Edits to a minibinder against a CBS domain-containing protein

The target was a CBS domain-containing protein from Gammaproteobacteria, possibly one domain of it.

Target sequence: MDVNKVMVSNVASCRHDTKLESIALMMWDNDCGCIPVVDSENKLIGIVTDRDIAMGAALQHKPLWEMTAQSICGEREVYCCKTRDDIHRALKLMQVHEVRRLPVVDSQNKLVGIISMGDVLASAEPAKDAALPLYELAAMLHAVSAHHTVPKLSASA

Starting binder sequence: SRVRRVFEELFRFFDNDYRAAYKFLRMVFEEHASNFSDEERREILRSPFGELMRRFEEEARRQ

Predicted structure:
């Protein structure tokens, strides 16, 4: 299954000089925890998370309107995947780099979406001889969660 | 058993690396249960999923 079938394609983004205050408002307006950073050609150059903003403000002792995306991600390596990548590759990258989300780029390195571990889990389908038993993992987790979140009725026992 | 089969498949998928498989399962756990109560999280840890995590964690510590 290709990443482009699972990814969220309506992605807000920012620039290297976008203030952290503005990025935080973008997260609020889009109900998301991360904003990719792109250049003038929409090529991916970074990513800023809500955790990055909180830790950056705490460690640099500066207000959010005095810091930019560059101050948070300017030196970090950016990990991403491509639209035609298999979702198993995306999961391996998330595991290796200890991230739960990856920006998705096209063949010209332009931002086209974000894929999350949650999106991959939600898209899992039964497959014989699958390389990763993702569907069974999701089923194990879902069965436990459903048990604890649904009230038991005596008549239905 | 289902746990044994899934363990072997995960191990193989992560190139026979116990630590990689453990890190993956921990990430899946946190993604799923990030807003769960302590009791709900403990229920998952007592389940077959929790057994997978414990088996990989134990093997990773012996490496």

No binding measurements enter this account, and every structure and effect in it is a prediction.

Introducing R5E/E31D gave no real shift in predicted binding. In the binder's first helix, R5 had formed a salt bridge with target E136, whereas the like-charged glutamate found no lasting partner. In the second helix, E31 had formed a salt bridge with target R100, hydrogen-bonded to the backbone of target G118 and rested against target M117. The shorter aspartate lost the M117 contact but kept both polar interactions, which may explain why it was tolerated. The starting design remained the best design so far.

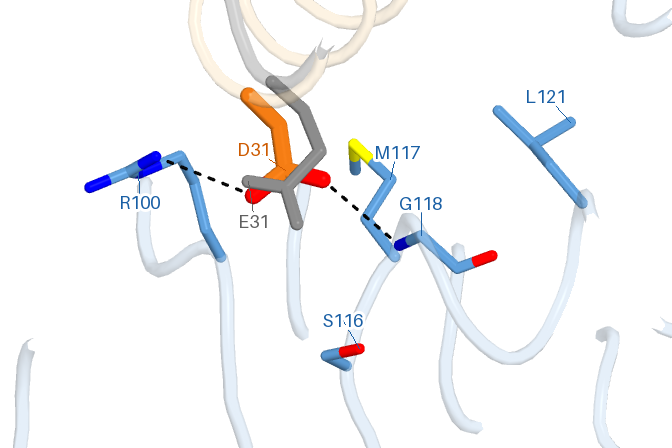
E31D beside target R100, M117 and G118, with the old side chain in gray, the new one in orange and target residues in blue. These views use one predicted model apiece and draw its polar contacts as dashes; the text follows the consensus of the predictions, so the two can differ.

For the binder carrying E31L, predicted association was less favorable than for the best design so far. Leucine still lay against target R100 and M117, but it could make neither the salt bridge to R100 nor the hydrogen bond to the G118 backbone. Set beside the aspartate result, this suggested that the site wanted a carboxylate more than a nonpolar surface. The edit was dropped.

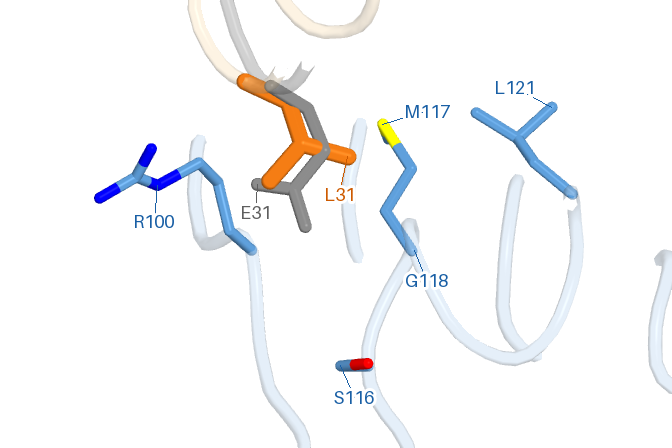
E31L with target R100, M117, G118 and L121.

Binding was modeled for E9N/E31F, which hurt it badly. In the first helix, N9 touched target P133 just as E9 had. F31 covered target R100, M117 and G118 without the glutamate's polar bonds, and nearby, binder F24 and V28 lost touch with target L132 and L121, respectively. The missing carboxylate was the likelier cause, although E9N could have contributed. Neither edit was kept.

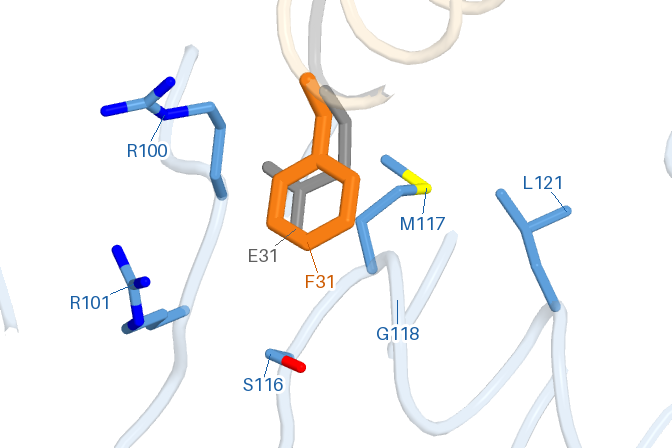
E31F near target R100, R101, M117 and G118.

The V6I edit left predicted affinity about where it was. V6, in the first helix, had sat against target E136 and M140. Isoleucine kept E136 and traded M140 for P133, so a slightly larger branched hydrophobic residue seemed to do an equivalent job. Valine stayed.

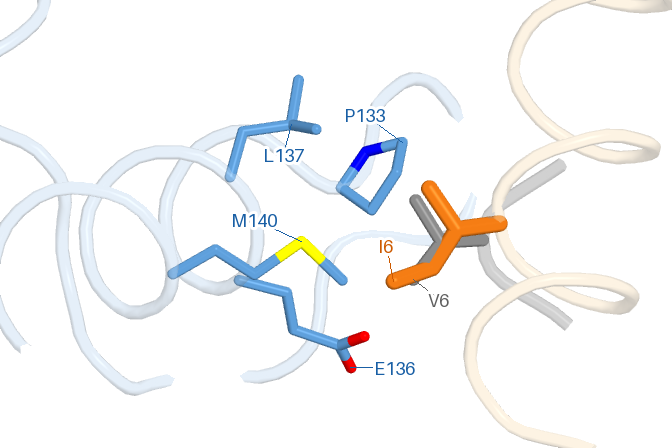
V6I among target P133, E136, L137 and M140.

Modeling suggested that, with K23T/I44L, the binder gained affinity. In the second helix, T23 replaced the lysine's salt bridge to target E98 with simple contact against that residue. In the third helix, I44 had touched target V144, and leucine reached target L141 as well. Binder V28 also picked up L141, and binder E31 gained a salt bridge with target R101, while binder L52 drew away from target M140. Fuller burial of the hydrophobic L141 was a plausible reason, but the two edits were not tested separately. Both were carried forward in the new best design so far.

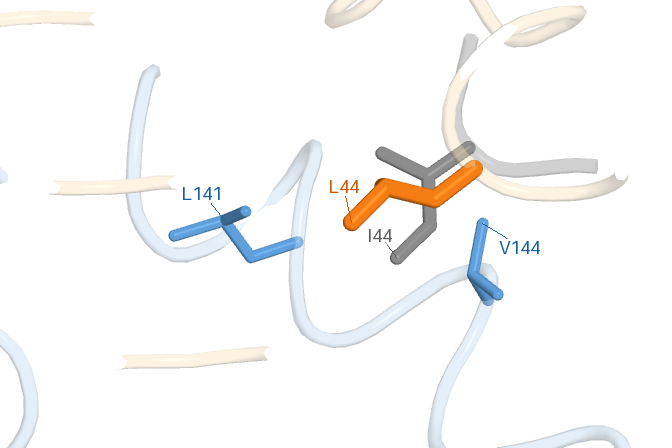
I44L next to target L141 and V144.

Introducing F13L/F49W brought a steep decline in predicted binding, and the binder could no longer be placed reliably on the target. F13, in the first helix, had nestled among target H88, K92, A131 and L132, with a backbone hydrogen bond to K92. F49, in the fourth helix, had covered target L137, M140 and L141. Leucine may have underfilled the first site, or tryptophan crowded the second. Both phenylalanines were retained.

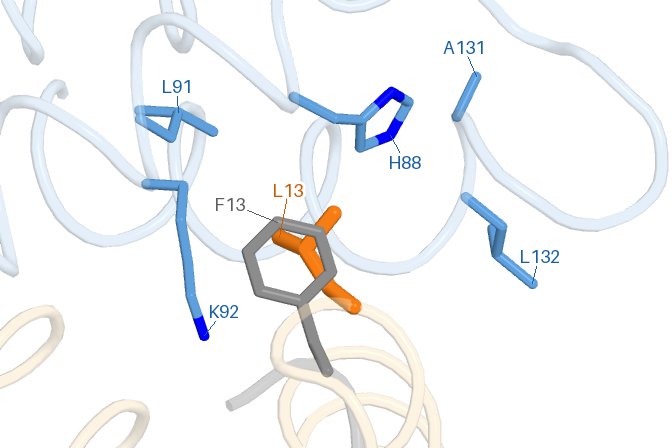
F13L with target H88, K92, A131 and L132.

For the binder carrying E43P/L52Y, modeled association was weaker than for the best design so far. E43, in the third helix, had leaned on target V144, and proline met target H148 instead. L52, in the fourth helix, had only grazed target L137 and M140, and tyrosine made no persistent contact. Farther off, binder R2 lost target M140, binder V28 lost target L141, and the salt bridge from binder R5 to target E136 disappeared. Proline lacks the amide hydrogen used in helical bonding and may have disturbed the fold, though the tyrosine could also have been responsible. The pair was discarded.

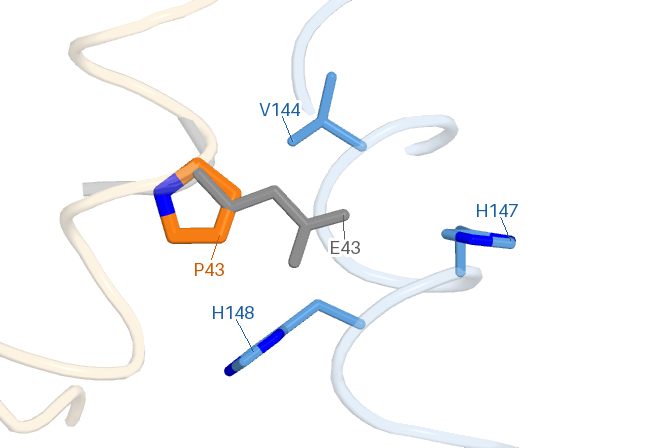
E43P near target V144, H147 and H148.

Binding was modeled for V6S, which weakened it sharply and left no trustworthy arrangement of the complex. Serine put a small polar group where valine had contacted target E136 and M140. Since isoleucine had been tolerated, the position appeared to need hydrophobic bulk, whether to cover the target or to steady the binder's first helix. Valine again stayed.

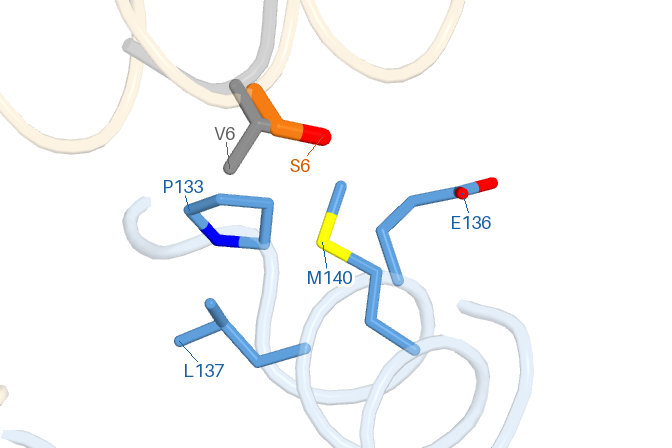
V6S laid onto the earlier design's pose, with target P133, E136, L137 and M140.

The F13Y/D15A edits severely compromised predicted affinity, and the binder's position became uncertain. Tyrosine added a hydroxyl to the ring that had fitted among target H88, K92, A131 and L132. Alanine removed the salt bridge between D15, in the loop after the binder's first helix, and target K92. Either a poorly accommodated hydroxyl or the lost charge could have done the damage, and neither edit was kept.

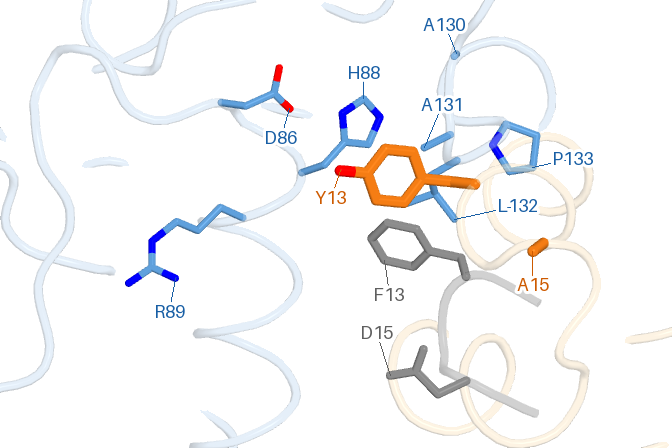
F13Y/D15A laid onto the earlier design's pose, with target H88, A131, L132 and P133.

Modeling suggested that, with E31A, the binder lost much of its affinity and had no dependable docked position. In the best design so far, E31 formed salt bridges with target R100 and R101 and lay against target M117 and G118. Alanine offered neither the charge nor the reach. This single edit strengthened the inference that an acid was needed here, as aspartate was the only replacement that had been tolerated. Glutamate was retained.

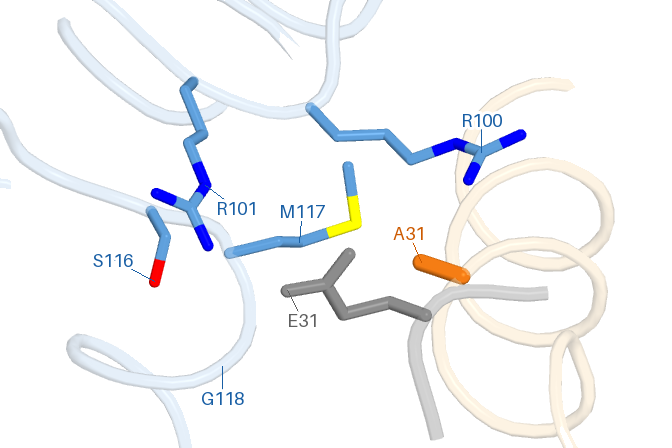
E31A with target R100, R101, M117 and G118.

Introducing F13I/D15E produced a decline in predicted binding. Of the phenylalanine's partners, I13 kept only target H88, giving up K92, A131 and L132. E15 preserved the salt bridge to target K92 and also lay against that residue, as binder F14 now did. Elsewhere, binder T23 lost target E98, and binder E31 lost its bridge to target R101. With the charge at position 15 conserved, the poorly filled phenylalanine site seemed the more likely cause, though it was not isolated. Both edits were dropped.

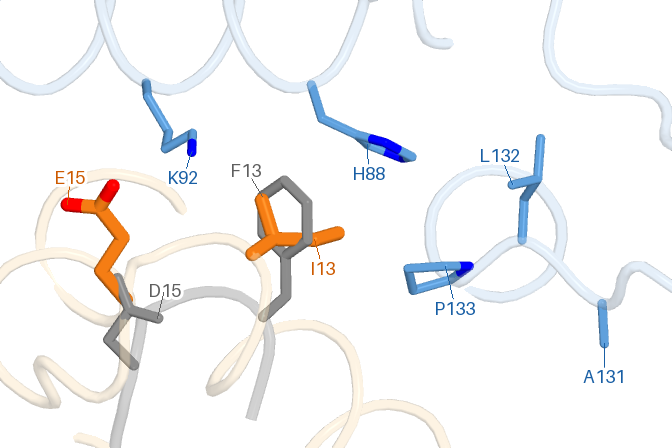
F13I/D15E beside target H88, K92, A131 and L132.

For the binder carrying L44W, predicted association fell below that of the best design so far. Tryptophan kept the leucine's contact with target V144 but lost L141, and the neighboring binder E43 came away from V144. The broad, rigid ring apparently could not settle where leucine had, so the larger side chain reached less of the hydrophobic patch. Leucine stayed.

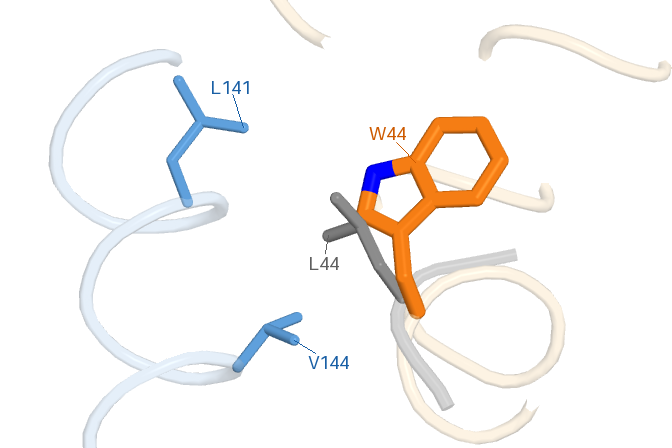
L44W next to target L141 and V144.

Binding was modeled for A20G, which hurt it. Both alanine and glycine at this second-helix position merely brushed target Q95, so direct contact explained little. However, binder F13 lost its backbone hydrogen bond to target K92, binder M27 lost target Q95, and binder E40 lost a hydrogen bond to target H148. Glycine favors helices much less than alanine does and may have loosened the scaffold. The edit was not kept.

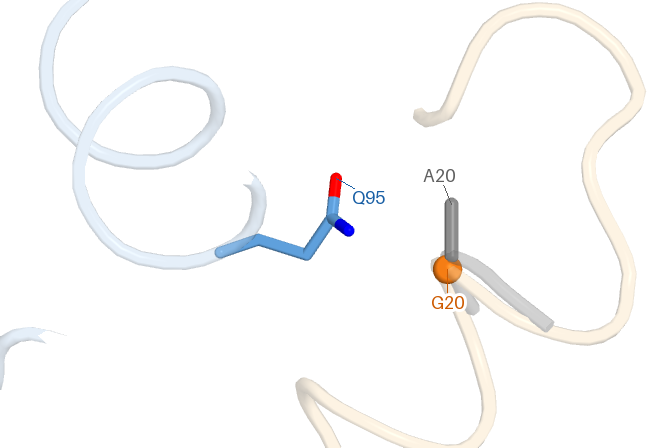
A20G near target Q95.

The L25D edit cut predicted affinity drastically, and no credible bound arrangement emerged. L25, in the second helix, had only marginal contact with target L137, too little to account for so large an effect. The leucine may have supported the binder's own core, or the aspartate may have placed an unpaired charge in hydrophobic surroundings. Leucine was retained.

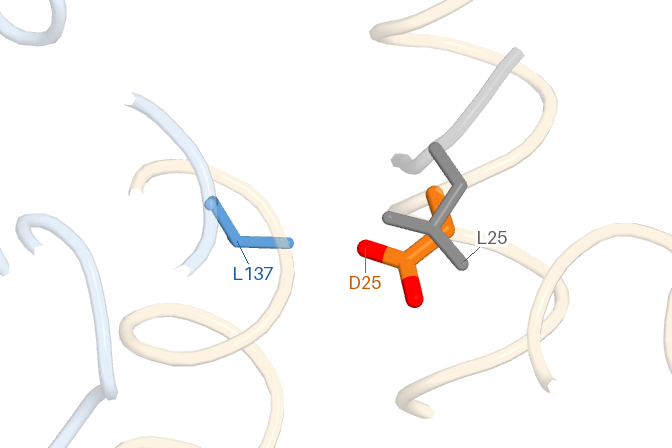
L25D laid onto the earlier design's pose, with target L137.

Modeling suggested that, with R2M, the binder gained affinity. At the start of the first helix, R2 had formed a salt bridge with target E136 and rested on target M140. Methionine kept only the M140 contact, and binder E40 also lost its hydrogen bond to target H148. The contacts alone therefore did not explain the gain. A nonpolar side chain may simply have suited M140 better, while binder R5 remained to pair with E136. R2M joined K23T/I44L in the best design so far.

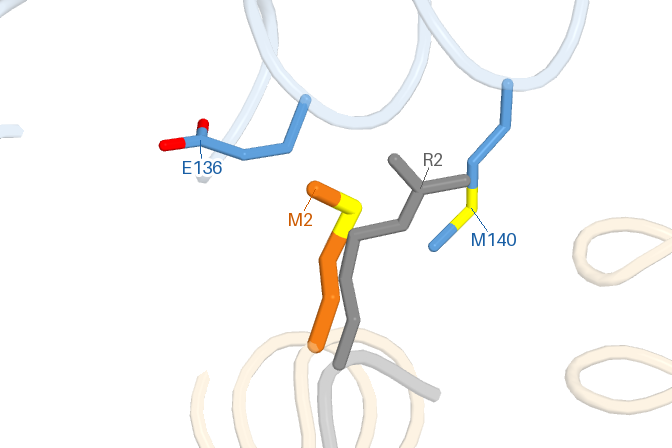
R2M beside target E136 and M140.

Introducing L10M/F13Y led to a large decline in predicted binding. In the first helix, L10 had sat against target L132, P133 and L137, whereas methionine only skimmed P133 and L137. Y13 kept target H88 and reached P133, but lost K92, A131 and L132. Binder V6 and E9 both came off target P133, and binder E31 came off target M117. The first helix seemed to have lost its close fit, though the effect could not be assigned to either edit, and both were dropped.

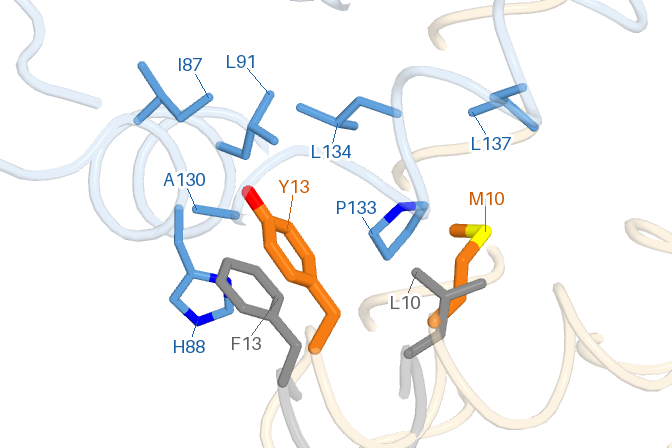
L10M/F13Y with target H88, L91, P133 and L137.

The best design overall carried R2M/K23T/I44L. Its predicted binding was far better than that of the starting design, and its interface was modeled with confidence.

Final binder sequence: SMVRRVFEELFRFFDNDYRAAYTFLRMVFEEHASNFSDEERRELLRSPFGELMRRFEEEARRQ

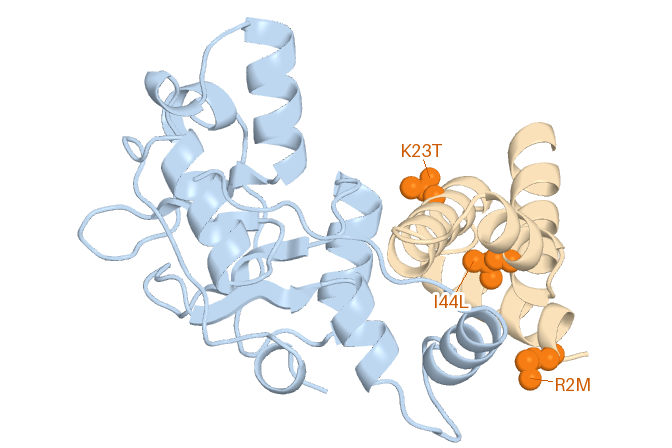
The whole final complex, with the target in pale blue, the binder in pale orange and the side chains that differ from the start as orange spheres.

Taken together, the predictions favored a mostly hydrophobic interface with a well-placed acid. Binder position 31 needed a carboxylate facing target R100, R101 and the G118 backbone, with glutamate retained and aspartate apparently acceptable. The first helix did best with methionine at 2 against target M140, valine or isoleucine at 6, leucine at 10 against target L132, P133 and L137, and phenylalanine at 13 among target H88, K92, A131 and L132. Every design that replaced F13 fared worse, although each carried a second edit. Leucine at binder position 44, which arrived together with T23, suited target L141 and V144, alongside binder V28 and F49 on L141. Binder F24 and M27 covered the region around target Q95 and M117 but were never varied.

The predictions argued against nonpolar residues at binder position 31, serine at 6, tryptophan at 44 and possibly proline at 43. They also disfavored glycine at 20 and aspartate at 25, even though those positions hardly met the target. By contrast, the salt bridges from binder positions 2, 5 and 23 could each be given up in designs whose predicted binding held or improved.